The starting design is an antibody Fv that sits across a strand, a helix and the adjoining loops of a DUF4189 domain-containing protein from Lysobacter.

Target sequence: MRRYRRRFFLFLLCASTQASGEGKCPEGYYQAPGPEQGVINCLPRSTSTDNTEPQDGGPRWASRWGAIAFDYGVSNVGLGIAVASSSKRRAKSAALADCRAKGGLDCRVNLIYDNQCAVVIAATGYSRAHGGATTEIAAQRGMELCKAEGFDNCQVYYKACSLPEQIQ

Starting design: VH: QVQLVQSGAEVKKPGSSVKVSCKASGYTFTNHPISWVRQAPGQGLEWMGRINPNSGGTNYAQKFQGRVTITADKSTSTAYMELSSLRSEDTAVYYCARFNFSVGSERDKHYWGQGTTVTVSS VL: QSVLTQPPSASGTPGQRVTISCSGSSSNINFLEVNWYQQLPGTAPKLLIYDSSNRPRGVPDRFSGSKSGTSASLAISGLQSEDEADYYCAALDVSLKAYVFGGGIKLTVL

Structure prediction before any mutation:
Amino acid sequence: MRRYRRRFFLFLLCASTQASGEGKCPEGYYQAPGPEQGVINCLPRSTSTDNTEPQDGGPRWASRWGAIAFDYGVSNVGLGIAVASSSKRRAKSAALADCRAKGGLDCRVNLIYDNQCAVVIAATGYSRAHGGATTEIAAQRGMELCKAEGFDNCQVYYKACSLPEQIQ
Amino acid sequence: QVQLVQSGAEVKKPGSSVKVSCKASGYTFTNHPISWVRQAPGQGLEWMGRINPNSGGTNYAQKFQGRVTITADKSTSTAYMELSSLRSEDTAVYYCARFNFSVGSERDKHYWGQGTTVTVSS
Amino acid sequence: QSVLTQPPSASGTPGQRVTISCSGSSSNINFLEVNWYQQLPGTAPKLLIYDSSNRPRGVPDRFSGSKSGTSASLAISGLQSEDEADYYCAALDVSLKAYVFGGGIKLTVL
Repeated sequence: MRRYRRRFFLFLLCASTQASGEGKCPEGYYQAPGPEQGVINCLPRSTSTDNTEPQDGGPRWASRWGAIAFDYGVSNVGLGIAVASSSKRRAKSAALADCRAKGGLDCRVNLIYDNQCAVVIAATGYSRAHGGATTEIAAQRGMELCKAEGFDNCQVYYKACSLPEQIQ
Repeated sequence: QVQLVQSGAEVKKPGSSVKVSCKASGYTFTNHPISWVRQAPGQGLEWMGRINPNSGGTNYAQKFQGRVTITADKSTSTAYMELSSLRSEDTAVYYCARFNFSVGSERDKHYWGQGTTVTVSS
Repeated sequence: QSVLTQPPSASGTPGQRVTISCSGSSSNINFLEVNWYQQLPGTAPKLLIYDSSNRPRGVPDRFSGSKSGTSASLAISGLQSEDEADYYCAALDVSLKAYVFGGGIKLTVL
């Protein structure tokens, strides 16, 4: 992570892209309300139910963040990616660093997500990131949007998940 | 720098057709769909349809299906909207527009033509 | 009949907060993002809010947007006389494969 032109901006772009729709989380997880409306939060099913005391030696889980950055400059360098980061800030920084390492001249984070999945849908002259409980759900919504905008060659360009990670 | 420049106002008789042009500049014409939107006097906005200039693929609003034809000429970067079997209710301002739903530069930039007034009267 | 429904008019006095509503369905607002346009008489519409809550450069921060379920809202705080205009919500509809507009709402500043 270098400080040359790596900054970013940050917040605004990231906050607006909502995980859309509900759906079934990946196997082993259940859907819980996210911190904002429309935001998915997939939690592990094996989490202690009463949570009164973590002495049973059961598994412990930590939230994980992902981020997707795009180069808004003239170069075509693909996506800057972070998955399974320990914090929102680290995900942002890693995605920007990845974009810049690929030669991006004006890298900006477009999507930040936690405890869920994300895709990028692309067509000639079009790209857009979408979150969702699974990559299949995010892709379905993203593909429908791309087609509704009038593009003929919509495809899933990228998909990943950043789900809670077992730390114990 | 993106511009959409439309042809001039038209006066038409009922039963005839009108064809409005929309010349695009300042971007790669084939990379974005172009929509047509109309607004009758004192009324709201109506989306009529769109074309993907790359493939020629179109979608039309059900209300205009069968009367509207949208075309594009890649060589002149110009889209056209033709509305047939005109009635007095078709008197409106007709806009072409490039809406932006992609990420990337200036996704908050939606571009509209200046509008073309079409008057249908006997 | 508009696919997105708006009340036909609203009013407020300078300095007030006014909220303008837009109702849709699962195939548009619930599923996708909402854009808002401001239209002054004799002009093309101007994008006011994109992706439900974002302001384009040059739009004052007293304009804000939100959505919940199949509904969206545009709020104008600190209402000013120049805010008197027609306001349209719009969204893509995946079932119709179309960009749909609300019927528009005339905002009067008293």

All structures and binding outcomes here are predictions, untested by experiment. Antibody residues carry the prefix H: or L: for the heavy or light chain and are numbered sequentially along each, while residues without a prefix belong to the target.

CDR-H3 runs along the strand from Tyr126 to Arg128, with H:Val103 pairing backbone to backbone with Ser127. CDR-L1 and CDR-L3 rest on the helix from Arg141 to Glu149, and L:Asp51 forms a salt bridge with Arg128. CDR-H1 and CDR-H2 meet the end of that helix and the loop from Gly150 to Asp152. Each variant is built on and compared with the template, the best design so far, which at first is this one.

With H:S105M, predicted binding of the target remains comparable. H:Ser105 in CDR-H3 only grazes Tyr72, and methionine grazes both Tyr72 and Gly125. The longer side chain apparently buries too little surface to matter, so the template keeps serine.

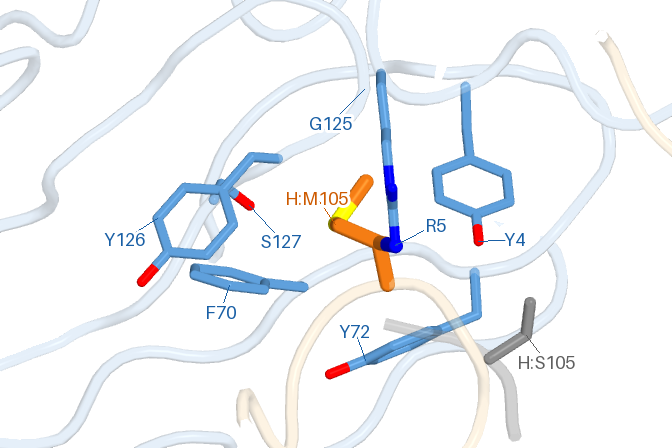
H:S105M near Phe70, Tyr72 and Gly125, with the old binder laid onto the new pose, the old side chain gray, the new one orange and target residues blue. Dashes in these pictures mark polar contacts in a single prediction; only those that persist from model to model count as bonds in the text.

The binder bearing L:F31S is predicted to perform like the template. In CDR-L1, L:Phe31 lies against Arg141 and Glu144 and hydrogen-bonds to Arg141 through its backbone. Serine gives up the packing but keeps the bond, which needs no particular side chain. Elsewhere, H:Ser105 settles against Tyr72. The edit is not carried forward.

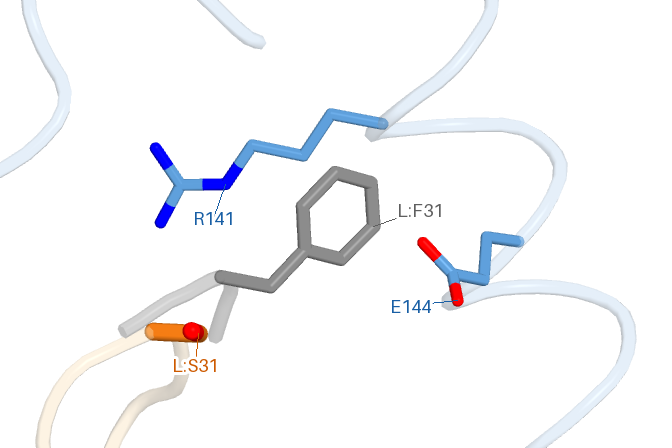
L:F31S beside target residues Arg141 and Glu144.

L:F31A is expected to leave the binder holding the target just as tightly. Again the backbone bond to Arg141 survives and H:Ser105 meets Tyr72, although L:Val94 loses its packing against Glu144. Together, the serine and alanine variants suggest that the aromatic ring adds little here. The template is unchanged.

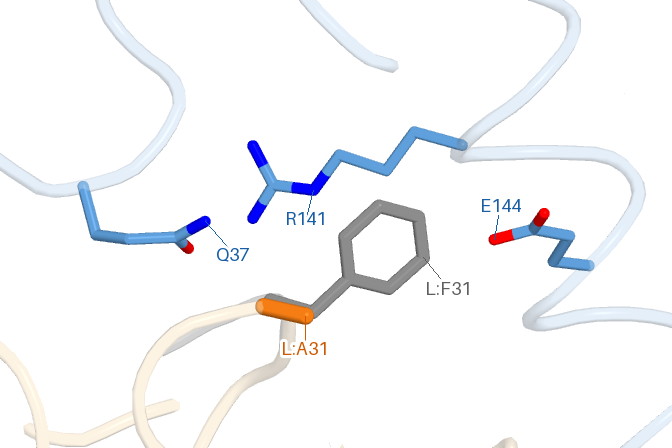
L:F31A with target residues Gln37, Arg141 and Glu144.

Owing to H:N52G/H:S102T, the modelled complex weakens sharply. In the template, H:Asn52 of CDR-H2 hydrogen-bonds to the Gly150 backbone, while H:Ser102 of CDR-H3 bonds to the Ser127 backbone and rests on Tyr126. Glycine removes a bonding amide, and threonine adds a methyl group that may crowd the strand. The variant cannot be placed reliably on the target, and neither edit can be blamed alone. Both are dropped.

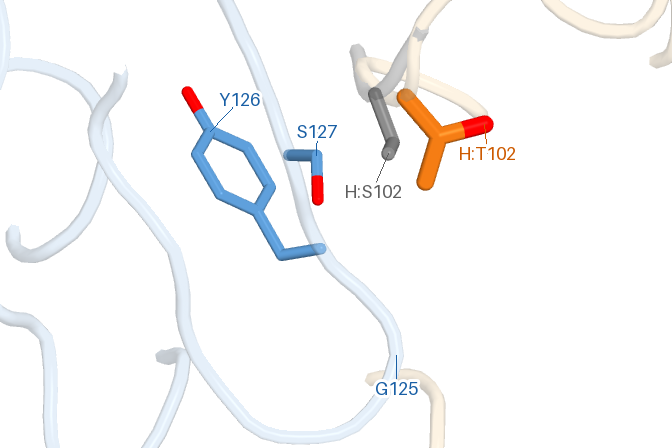
H:S102T beside target residues Gly125, Tyr126 and Ser127.

In the H:R50L/L:L92K variant, the predicted interaction is greatly weakened. H:Arg50 of CDR-H2 normally bonds to the Ala148 backbone and lies along Glu149 and Gly150, while L:Leu92 of CDR-L3 covers Leu145 and Glu149. A leucine side chain cannot supply that bond, and lysine may bring a charge too close to nonpolar Leu145. No dependable pose emerges to test either idea, and the pair is discarded.

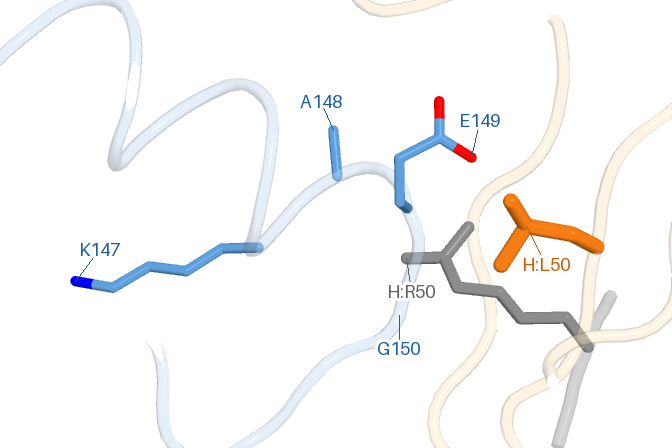
H:R50L with the target segment from Lys147 to Gly150.

For H:G57Y, the computed verdict is an equivalent binder. H:Gly57 in CDR-H2 just brushes Asp152, whereas tyrosine leans on Gly150 and the pose shifts. H:Asn52 and H:Ser55 gain hydrogen bonds to the backbones of Glu149 and Gly150, respectively, but H:Ser55 loses its bond to Asp152, and H:Asn31 and H:Arg50 lose some packing. Gains and losses seem to cancel, and glycine stays.

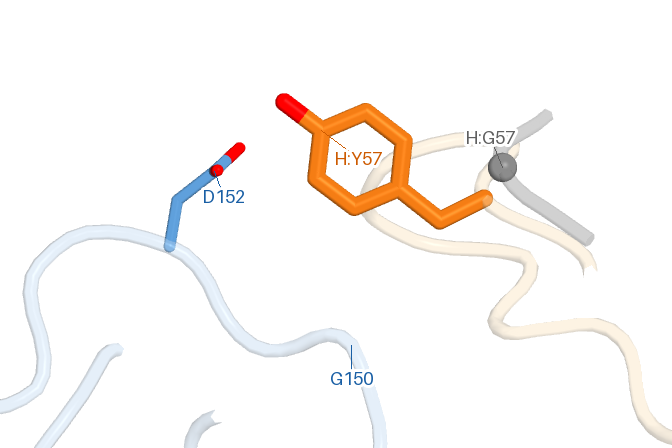
H:G57Y near Gly150 and Asp152, with the old binder laid onto the new pose.

After H:R50Q, predicted binding deteriorates. Glutamine still bonds to the Ala148 backbone but no longer lies along Glu149 and Gly150. The pose shifts, and H:Asn31 parts from Gly125. A hydrogen bond alone thus seems insufficient. Arginine, which is retained, probably suits this site through both its reach and its charge, since the C-terminal end of a helix exposes carbonyl oxygens and Glu149 is acidic.

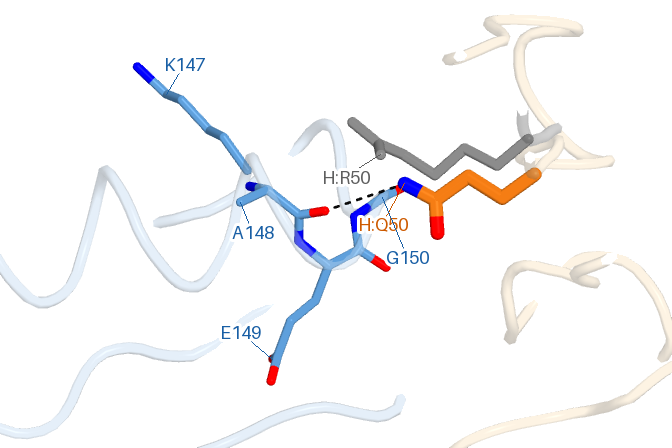
H:R50Q beside target residues Ala148, Glu149 and Gly150.

The binder bearing L:K97T matches the template in predicted binding. L:Lys97 of CDR-L3 makes only glancing contact with Ala148, and threonine is similarly distant from Lys147 and Ala148. Neither length nor charge appears to count for much at this edge of the interface, and lysine remains.

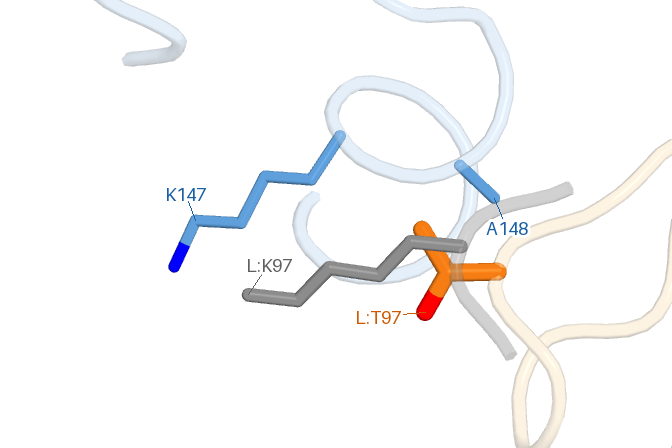
L:K97T near target residues Lys147 and Ala148.

L:A98V, at the next position in CDR-L3, is expected to leave binding just as tight. Alanine skims Ala148, and valine makes no consistent contact with the target. Extra hydrophobic bulk presumably offers nothing without a surface to bury it against. The edit is not kept.

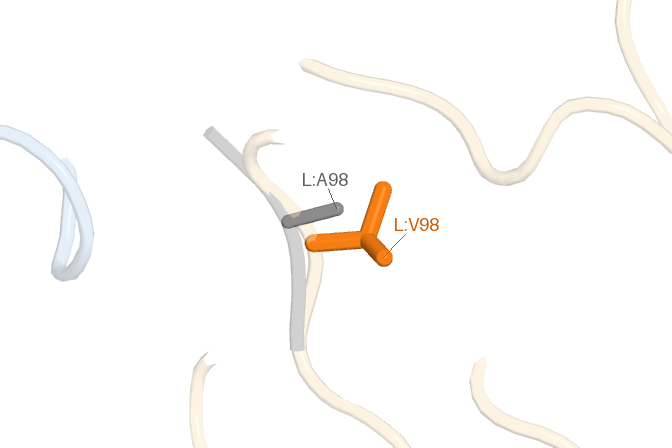
L:A98V, with no target residue close enough to be drawn.

Owing to H:N52R, the modelled complex becomes far weaker. The edit removes the short amide that bonds to the Gly150 backbone, and no trustworthy pose is found. Arginine can also donate hydrogen bonds, but is probably too long for this spot. This edit shows that the position is sensitive on its own, consistent with the earlier pair that put glycine there. Asparagine stays.

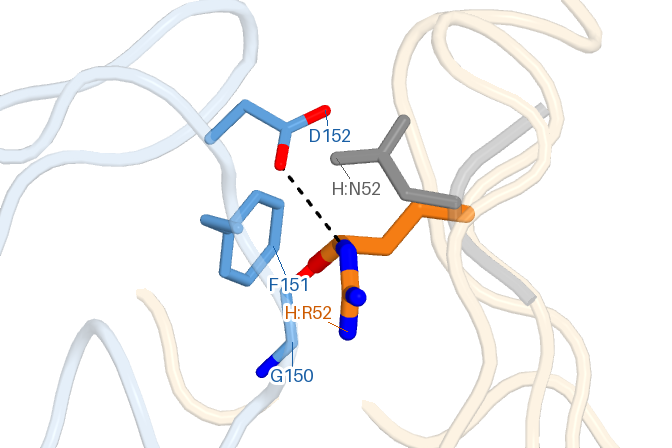
H:N52R with target residues Gly150, Phe151 and Asp152.

In the H:S102K variant, the predicted interaction is weakened. Serine's packing against Tyr126 and its bond to the Ser127 backbone give way to packing and a backbone bond with Gly125. Next door, H:Phe101 loses its backbone bond to Arg128. A small hydroxyl side chain seems to hold CDR-H3 against the strand in a way lysine cannot, and the template keeps it.

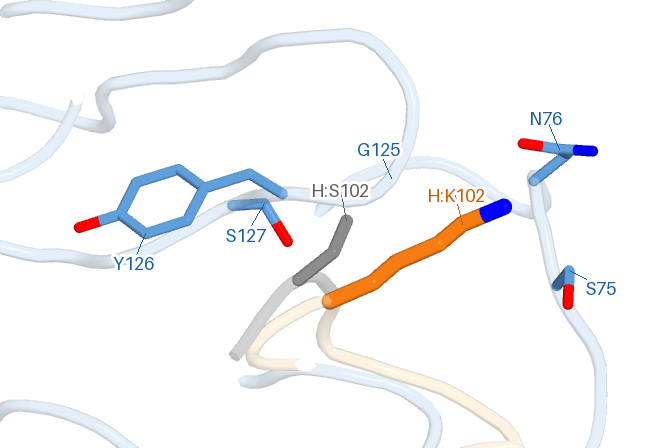
H:S102K near Gly125, Tyr126 and Ser127, with the old binder laid onto the new pose.

For L:L92T, the computed verdict is an improved binder. Threonine preserves leucine's contacts with Leu145 and Glu149, adds one with Ala148, and hydrogen-bonds to Glu149. This face of the helix is partly nonpolar and partly acidic, so a compact residue with both a methyl and a hydroxyl group plausibly matches it better than a pure hydrocarbon. This variant becomes the template.

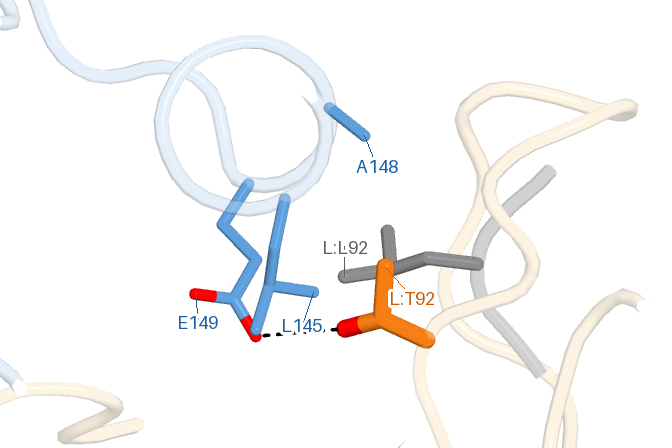
L:L92T beside target residues Leu145, Ala148 and Glu149.

After H:S105P/L:N30G, predicted binding improves. H:Ser105 only brushes Tyr72 and Gly73, whereas proline sits against Tyr72. Position L:30 in CDR-L1 has no lasting target contact before or after, but its neighbor L:Phe31 gains packing against Glu144 and Leu145. A close approach of like charges, L:Arg57 and Arg108, also disappears. Proline's rigid ring may suit the tyrosine better than flexible methionine does, and glycine may let CDR-L1 settle, but their contributions cannot be separated. Both join L:L92T in the template.

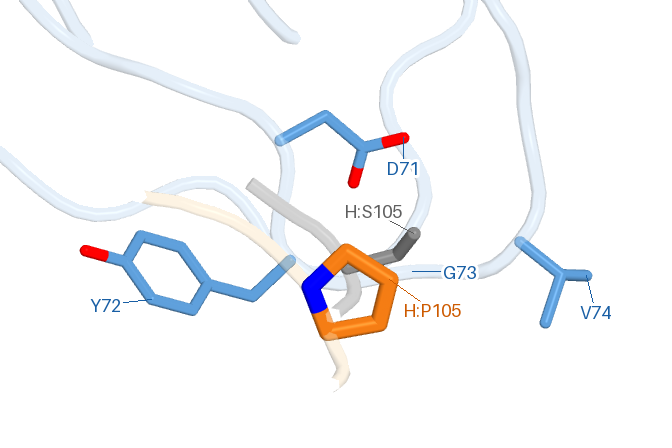
H:S105P with the target segment from Asp71 to Val74.

The binder bearing L:V94L is predicted to underperform the template. L:Val94 of CDR-L3 now nestles against Glu144, Leu145 and Ala148, and leucine loses the Ala148 contact. Although L:Thr92 recovers its bond to Glu149, which has lapsed in this template, L:Phe31 loses both its bond to Arg141 and its packing against Glu144 and Leu145. The longer side chain may push CDR-L1 off the helix. Valine is retained.

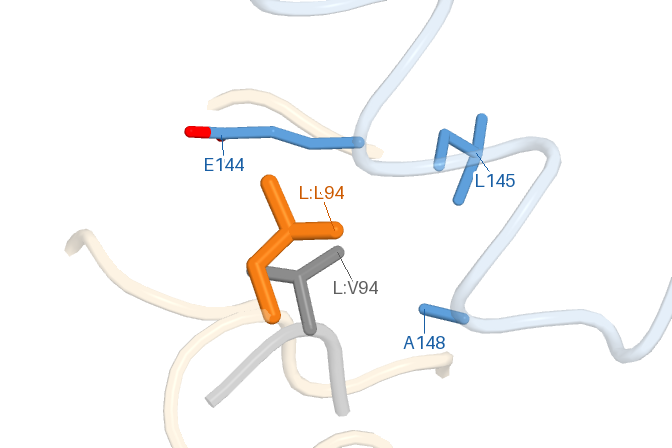
L:V94L beside target residues Glu144, Leu145 and Ala148.

H:P33Y/H:R50L is expected to leave the binder holding the target far less tightly. H:Pro33 of CDR-H1 fits against Gly150 and Phe151, where tyrosine may be too large, and leucine again removes the group with which H:Arg50 bonds to Ala148. With no reliable pose, these reasons remain conjecture. The glutamine variant makes the loss of arginine a likely contributor, but the share of H:P33Y is unknown. Neither edit is kept.

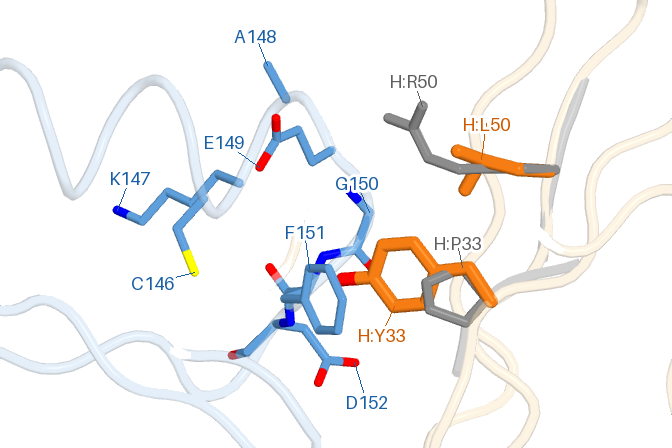
H:P33Y/H:R50L near Ala148, Gly150 and Phe151, with the variant laid onto the earlier design's pose.

Owing to H:F101P, the modelled complex weakens. H:Phe101 in CDR-H3 rests on Glu149 and bonds to Arg128 through its backbone. Proline loses both interactions and lies against Tyr126 and Arg128 instead, while L:Thr92 regains its bond to Glu149. Proline has no amide hydrogen and restricts the main chain, either of which could disturb bonding along the strand. Phenylalanine stays.

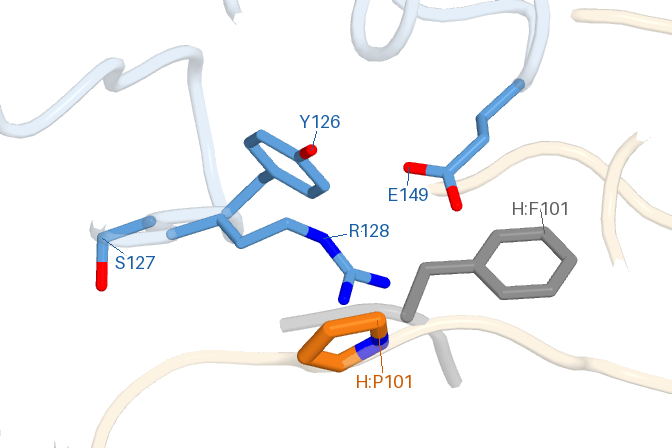
H:F101P with target residues Tyr126, Ser127, Arg128 and Glu149.

In the H:R107A variant, the predicted interaction is strengthened. H:Arg107 of CDR-H3 only skims Tyr72 and Asn110, whereas alanine tucks against Tyr72. New packing also forms between H:Phe101 and Tyr126, H:Pro105 and Val74, and L:Leu32 and Arg128, although L:Phe31 leaves Glu144. Removing a bulky cation, which lies near Arg128 in the starting design, probably lets the loops seat more closely. The edit is carried forward.

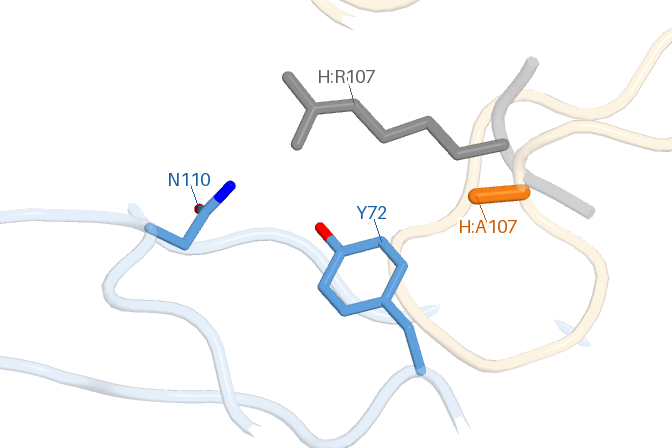
H:R107A beside target residues Tyr72 and Asn110.

The best design overall therefore carries H:S105P/H:R107A/L:N30G/L:L92T. It is predicted to bind far better than the starting design, and its interface is modelled with confidence.

Final design: VH: QVQLVQSGAEVKKPGSSVKVSCKASGYTFTNHPISWVRQAPGQGLEWMGRINPNSGGTNYAQKFQGRVTITADKSTSTAYMELSSLRSEDTAVYYCARFNFSVGPEADKHYWGQGTTVTVSS VL: QSVLTQPPSASGTPGQRVTISCSGSSSNIGFLEVNWYQQLPGTAPKLLIYDSSNRPRGVPDRFSGSKSGTSASLAISGLQSEDEADYYCAATDVSLKAYVFGGGIKLTVL

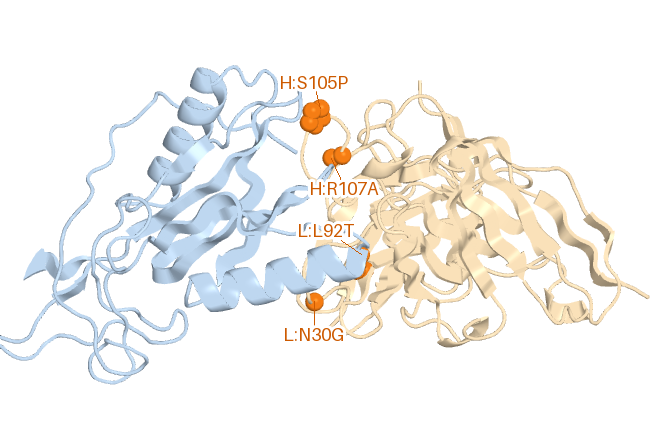
The whole final complex, with the target pale blue, the binder pale orange and the side chains that differ from the start as orange spheres.

Against this target, the predictions favor a binder that hydrogen-bonds along the strand from Tyr126 to Arg128. H:Phe101 bonds through its backbone, H:Ser102 supplies a small hydroxyl side chain, and H:Val103 combines backbone pairing with nonpolar packing, while acidic L:Asp51 pairs with Arg128. The roles of those last two rest on contacts alone, as neither is varied. Beside Tyr72, compact nonpolar residues are favored: alanine at H:107 and, tested only together with glycine at L:30, proline at H:105.

On the helix, the predictions favor short branched side chains, with threonine at L:92 offering Glu149 a hydroxyl and valine at L:94 fitting against Leu145 and Ala148. Where the helix ends, they favor long, cationic H:Arg50 and the short amide of H:Asn52 as partners for the target's backbone, with H:Pro33 packed alongside. Positions L:31, L:97, L:98 and H:57 tolerate the substitutions tried. The changes to avoid, by the same predictions, are replacing H:Arg50 or H:Asn52, lengthening the side chains at H:102 or L:94, placing proline at H:101, and restoring a bulky positive residue at H:107.